Reading a nanobody interface on FabZ, mutant by mutant

The surface this nanobody covers is a stretch of beta sheet, with an adjoining loop and the edge of a helix, where charged side chains surround small nonpolar patches. It belongs to FabZ, the 3-hydroxyacyl-[acyl-carrier-protein] dehydratase of bacterial fatty acid synthesis. Every structure and binding outcome here is computed, with no measurement behind it.

Target sequence: MPGHPLYDISVIKEILPHRSPFLFVDRVVKFEAGEKITAEKALSFDDFFFAGHFPGNPIMPGVLISEALAQTSGLLLGLTLKETEQSVNQERPIIFFLANVNIKFSTPAKPGETLRLEACLRKKYGRLFFFEVAAYVLNRRIAKGTLALAEGK

Starting nanobody, the first lead: EVQLVESGGGLVQPGGSLRLSCAASGFTIEEFSMHWVRQAPGKGLEWIGRINLLGFINYAPSLKSLVTISRDNSKNTLYLQMNSLRAEDTATYYCVRRDSGFDDDDDLHWGQGTTVTVSS

A model of the two together, with the target as the first chain:
Amino acid sequence: MPGHPLYDISVIKEILPHRSPFLFVDRVVKFEAGEKITAEKALSFDDFFFAGHFPGNPIMPGVLISEALAQTSGLLLGLTLKETEQSVNQERPIIFFLANVNIKFSTPAKPGETLRLEACLRKKYGRLFFFEVAAYVLNRRIAKGTLALAEGK
Amino acid sequence: EVQLVESGGGLVQPGGSLRLSCAASGFTIEEFSMHWVRQAPGKGLEWIGRINLLGFINYAPSLKSLVTISRDNSKNTLYLQMNSLRAEDTATYYCVRRDSGFDDDDDLHWGQGTTVTVSS
């Protein structure tokens, strides 16, 4: 098992504006600038959404899996910009908004599992960025589909 | 429906310069990651560089000072400028559109290639 992520939570927090309890990406394990990214989220029993979804049968909500995939996609864009810039831009990160989601869910994700989050940048049109995304636990597919992020001003 | 047509190859003297073109049809070139790759006779494929969806350009380290990638979005055309050509630059040059996939399952769309021969 890999003990050394490509990027840890400190790097992720430099790129994404999200914070606990609404930050759903723990580490990056693969990255190819402008192309694709693989990230992970460990699912703890203490994650806030398990208590209410569902008592006695904790399952990560599909809408939050979609948010984790959107954050992973935004992280691909943000890391790509950081890698290719010559000067450090420390004022404010560019914010990306979720503009479209079309994701199918195959199997549930449960406490004690690690969610592998994959995003591939497929197309850019104006301020819209289109991704193919998927989520897995080991070899089991949790979710797959597409999403679009819109660049804020 | 996706087509990539390279042109601009030919015979050139050592020390010369050449600009290759890749005319794209069936898609909008600025919306995809576009690459240049070459294959010298009897050798494997060698990656030259790319311009990605965000407009950022990267080159193979050994070629960085010798080549320039650009595109003209109004003509839907990718370019490779090569300077200070050497005999070792003799190769078939390909334009490639890369559609990245999960688990390294990329989908590549290749042009037919254009041949550059560097010889006195």

Numbering is sequential along each chain, with no antibody scheme. Mutations are always in the binder, and the residues they touch are the target's.

Binder S100, in CDR3, hydrogen-bonds to target E35 and R122, while F102 rests on E118, C120, E132, V133, A134 and K144. If S100I and F102L were made, would binding suffer?

Prediction: No, it would improve, and this mutant becomes the current lead. I100 keeps the backbone bond to R122 and lies against E35, K36 and C120. L102 leaves K144 but adds A119 and a backbone bond to E132. Extra nonpolar contact at 100 may help, though neither mutation is tested alone.

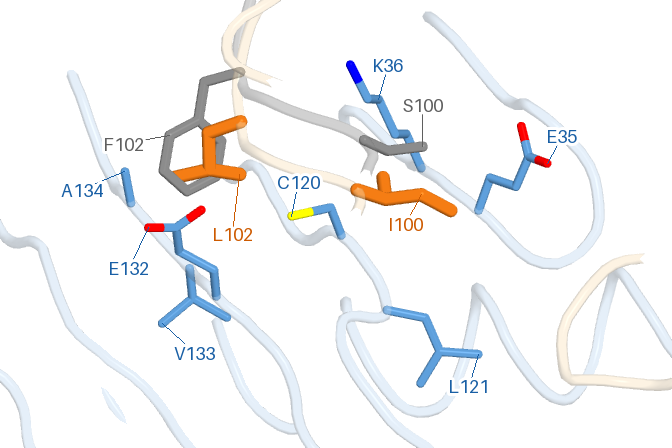
S100I and F102L near target E35, C120 and E132, with old side chains gray, new ones orange and target residues blue. Each close-up shows one of several predicted models, with close polar atoms joined by dashes; the text follows the consensus of the predictions, so the two can differ.

Binder F56 touches the target helix at T80 and T84, D103 sits near the like-charged E118, and D107 grazes R122. Are F56I, D103L and D107K likely to make the binder stickier?

Prediction: Yes, likely stickier, and all three carry forward. I56 keeps T84, L103 packs against E118, and K107 has no lasting partner. Relief of repulsion at 103 is plausible, but the credit cannot be divided.

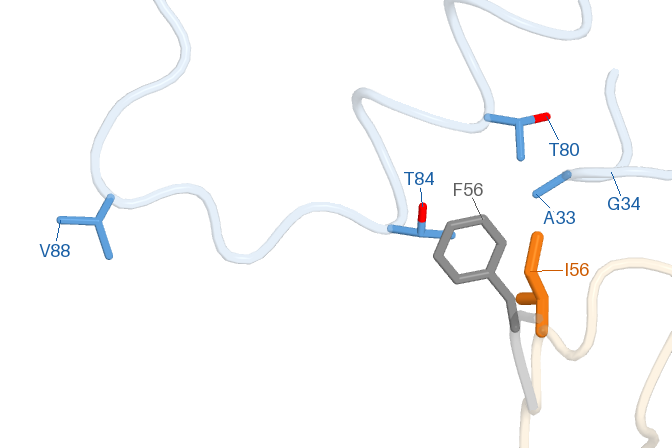
F56I beside target A33, T80 and T84.

Binder R50 forms a salt bridge with target E35, L53 touches L121, and I100 meets E35, K36 and C120. Is binding preserved with R50N, L53I and I100R?

Prediction: No, it is greatly reduced. I53 adds K124, and R100 pairs with E32 and E35 but sits near the positive K36. Binder positions 50 and 98 both lose their bridges to E35, which the new arginine apparently cannot make up for.

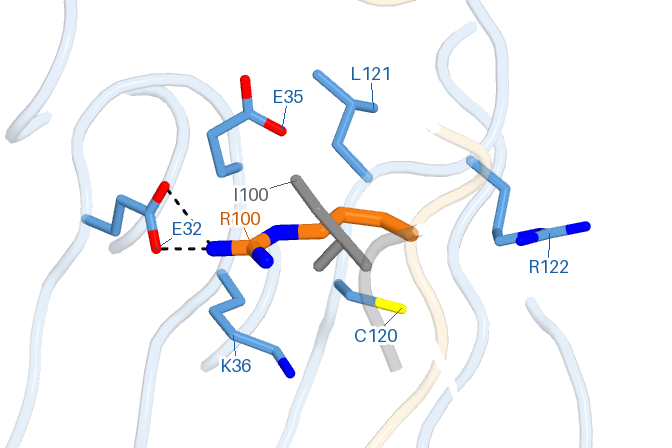
I100R among target E32, E35 and K36.

Binder L102 lies on target E118, A119, C120, E132 and V133. If L102F were made, would binding suffer?

Prediction: No, it would improve greatly, giving a new lead. The restored phenylalanine reaches A134, Y136 and K144, while binder L103 gains R116 and D104 bridges to K36. The broad ring probably covers this part of the sheet more fully than leucine.

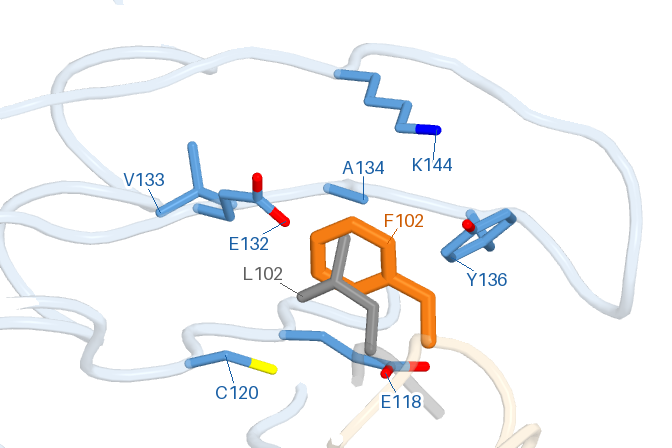
L102F against target C120, A134, Y136 and K144.

Beside that ring, binder L103 touches target R116 and Y136, and D106 brushes K36. Are F102Y, L103D and D106G likely to make the binder stickier?

Prediction: No, likely far less sticky. Y102 loses packing on V133, A134, Y136 and K144, D103 pairs with K144, and G106 makes no steady contact. A new salt bridge seems poor compensation for the lost packing.

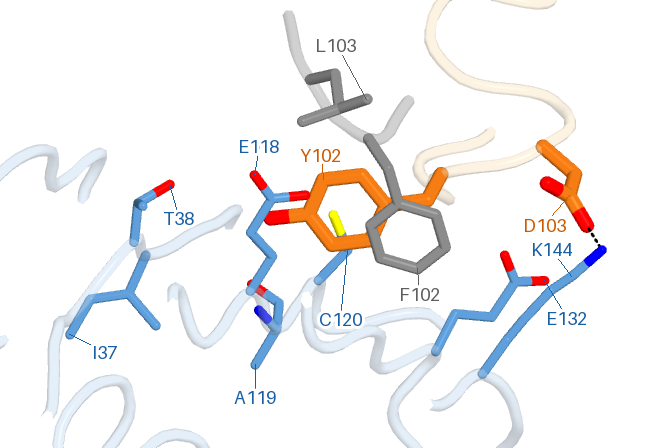
F102Y and L103D near target E118, C120 and K144.

The current lead's F102 and L103 both touch target Y136. Is binding preserved with F102L and L103G?

Prediction: No, it is reduced. L102 gives up A134, Y136 and K144, and G103 offers only backbone bonds to K36 and E118. This fits the earlier advantage of phenylalanine over leucine, leaving the glycine's effect unclear.

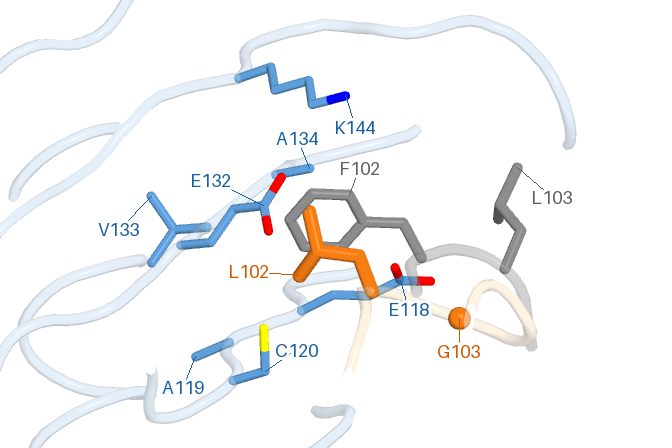
F102L and L103G near target E118, E132 and A134.

Binder G101 only skims target K36 and E118. If G101D were made, would binding suffer?

Prediction: Yes, severely. D101 makes a backbone bond to K36 but brings its charge near E132, and binder L103 loses R116. Repulsion is a likely cause, and the loop may also need glycine's flexibility.

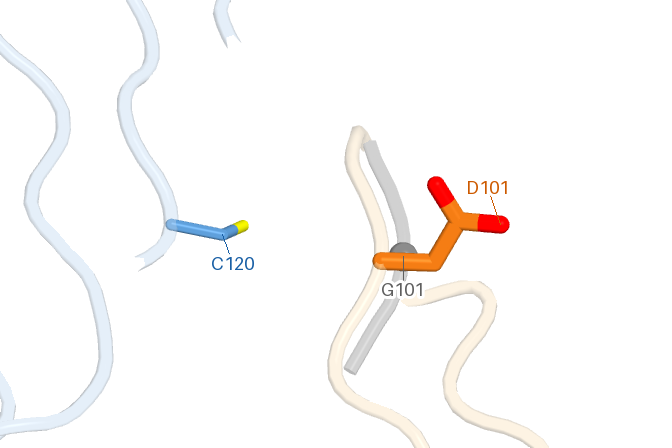
G101D beside target C120.

Binder I100 leans on target E35 and K36 and bonds through its backbone to R122, while D106 hardly reaches K36. Are I100P and D106I likely to make the binder stickier?

Prediction: No, likely much less sticky. The mutant cannot be placed reliably on FabZ, so contacts offer no explanation. Proline may constrain CDR3 unfavorably.

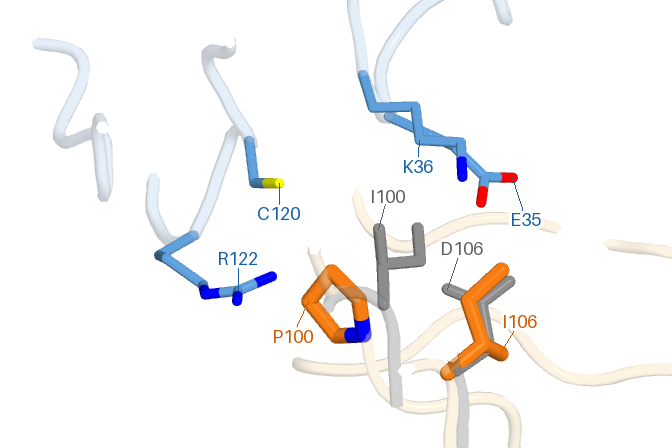
I100P and D106I, laid onto the lead's pose, near target E35, K36 and R122.

Binder R50, R98 and I100 converge on target E35, and R98 also pairs with E32. Does binding survive R50Y, R98S and I100T?

Prediction: No, it falls sharply. The modelled docking is too uncertain to read, but removing both arginines plausibly leaves those glutamates without partners.

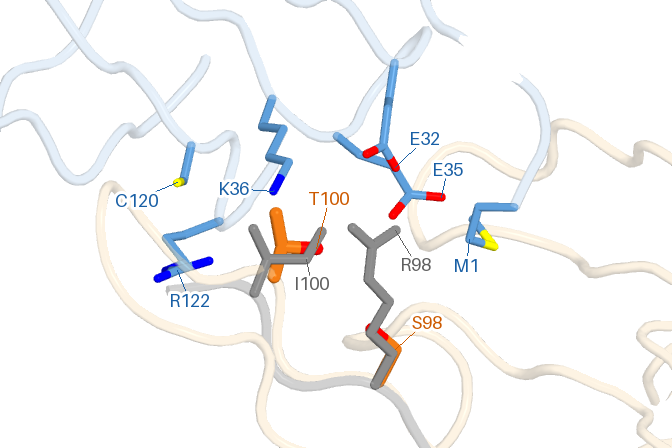
R98S and I100T, overlaid on the lead's pose, near target E32, E35 and K36.

Binder L53, in CDR2, lies along target L121, R122 and K123. Would L53V hurt binding?

Prediction: Yes, binding would suffer. V53 keeps the same neighbors, so they do not explain the drop. The shorter side chain may fit less snugly, and binder I56 also loses target A33.

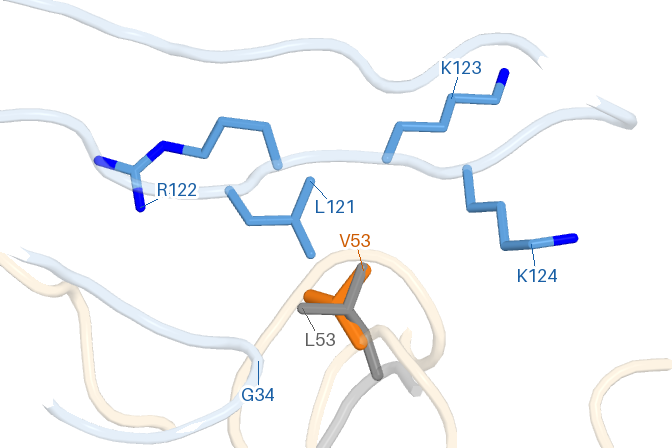
L53V along target L121, R122 and K123.

Binder I100 packs against target E35 and K36. Is I100L likely to make the binder stickier?

Prediction: No, likely unchanged, so the current lead stays. L100 keeps those contacts and the R122 bond and adds C120, while binder D104 loses its K36 bridge. The site seems to tolerate either branching pattern.

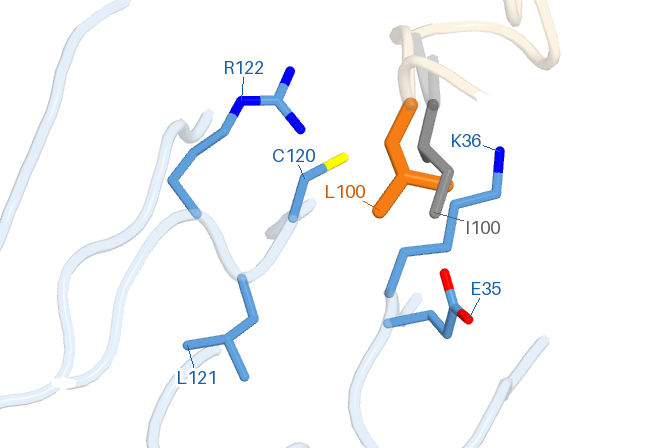
I100L among target E35, K36 and C120.

Binder I100, F102 and L103 together span the target from E35 to Y136. Is binding preserved with I100P, F102P and L103G?

Prediction: No, it is much reduced. P100 touches K36 and C120 without the R122 bond, P102 misses E118, Y136 and K144, and G103 keeps only a backbone bond to E118. Lost packing and a stiffer loop may both contribute.

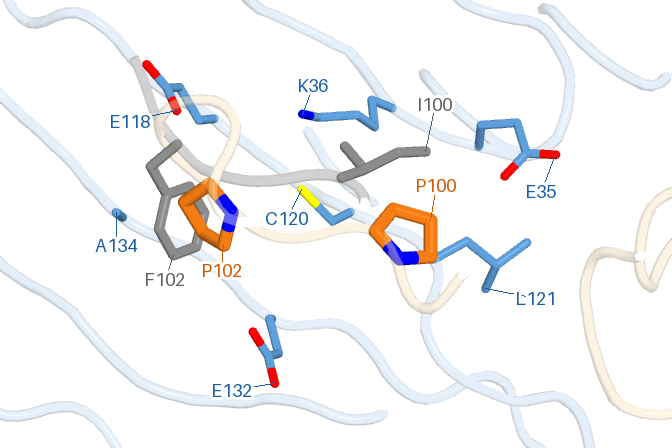
I100P and F102P near target K36, C120 and E132.

Binder I100 contacts target E35 and K36, and L103 contacts R116 and Y136. If only I100P and L103G were made, would binding suffer?

Prediction: Yes, though less than with F102P added. P100 touches E35 and C120 and retains the R122 bond, G103 makes only backbone bonds, and binder F102 loses Y136. The milder loss again suggests that phenylalanine matters at 102.

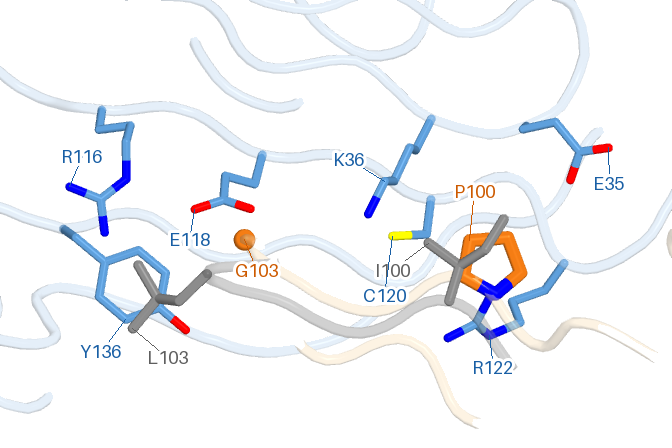
I100P and L103G near target E35, R116 and Y136.

Binder I56 touches target A33 and T84, and F102 covers the patch around A134. Are I56L and F102Y likely to make the binder stickier?

Prediction: No, likely far less sticky. L56 keeps both partners. Y102 hydrogen-bonds to the V133 backbone but leaves E118, C120 and Y136. The hydroxyl may displace the ring in both tyrosine mutants, although neither isolates it.

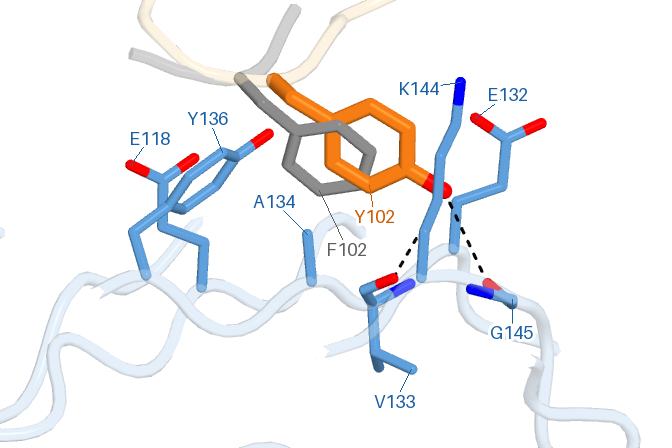
F102Y beside target V133, A134 and K144.

Binder E31 grazes target R122 and K123, and I100 rests on E35 and K36. Is binding preserved with E31D and I100M?

Prediction: Yes, essentially, and the current lead stays. D31 forms a salt bridge with K123, while M100 adds C120 but loses the R122 backbone bond. These changes may be small or may cancel.

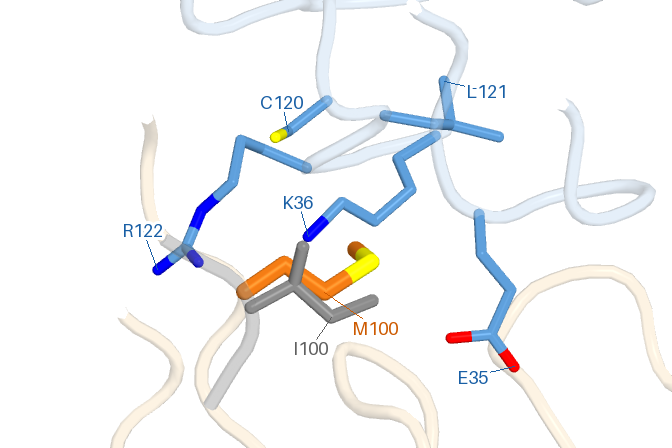
I100M among target E35, K36 and C120.

Binder S33 hydrogen-bonds to target E35, L54 touches G34, L121 and K124, and F102 lies across the sheet. Would binding suffer from S33A, L54F and F102G?

Prediction: Yes, it would. The binder shifts, the serine's bond disappears, and G102 scarcely meets the target. F54 reaches L77, T80, L81 and F129, which may cushion the loss of the ring at 102.

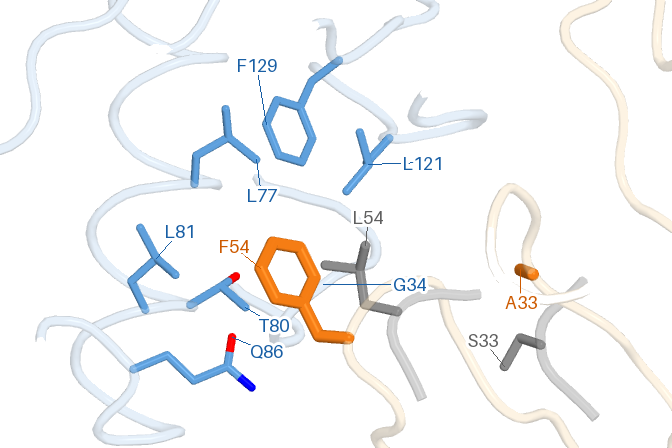
S33A and L54F with target L77, T80, L81 and F129.

Binder H35 has no steady target partner, I100 meets target E35 and K36, and D106 skims K36. Are H35V, I100M and D106Q likely to make the binder stickier?

Prediction: No, likely much less sticky. The binder moves, M100 packs only on R122, and binder R98 loses E32 as R50 gains it. Neither V35 nor Q106 holds the target. Since methionine is tolerated alongside E31D, the other two mutations may act indirectly, through loop shape.

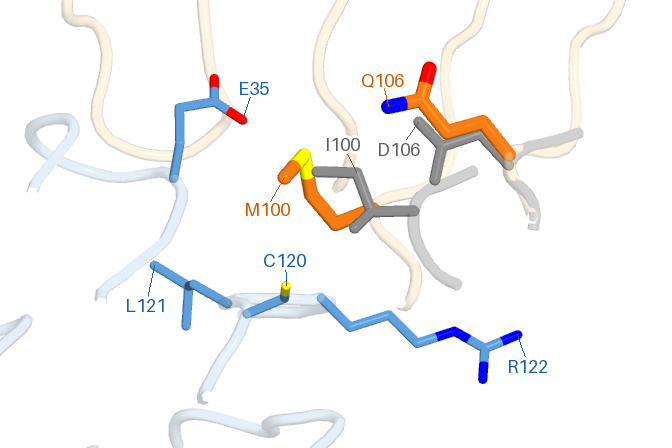
I100M and D106Q near target E35 and R122, with the lead laid onto the new pose.

The best design overall is the lead produced by L102F. It differs from the start by F56I, S100I, D103L and D107K, and is predicted to bind far better.

Final sequence: EVQLVESGGGLVQPGGSLRLSCAASGFTIEEFSMHWVRQAPGKGLEWIGRINLLGIINYAPSLKSLVTISRDNSKNTLYLQMNSLRAEDTATYYCVRRDIGFLDDDKLHWGQGTTVTVSS

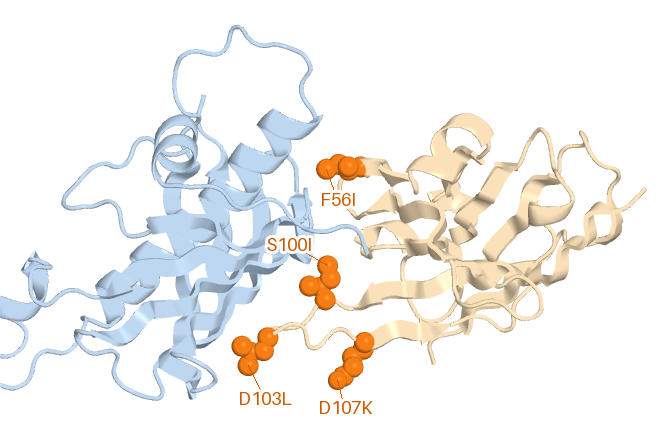
The final complex, with FabZ pale blue, the binder pale orange and side chains that differ from the start as orange spheres.

The predictions favor a CDR3 that lays nonpolar side chains across the target's sheet. The clearest preferences are phenylalanine at binder position 102 and glycine over aspartate at 101. Isoleucine or leucine suits 100, and methionine may too. In CDR2, leucine outperforms valine at 53. Binder L103 and I56 add packing, though their support comes only from combined mutations.

Around this core, the favored design matches charges: binder R50 and R98 meet target E35, helped by a hydrogen bond from S33, R98 also meets E32, and D104 faces K30, K36 and R116. The predictions argue against acids at 101 and probably 103, tyrosine or smaller residues at 102, and combinations that put proline at 100 or remove the arginines at 50 and 98.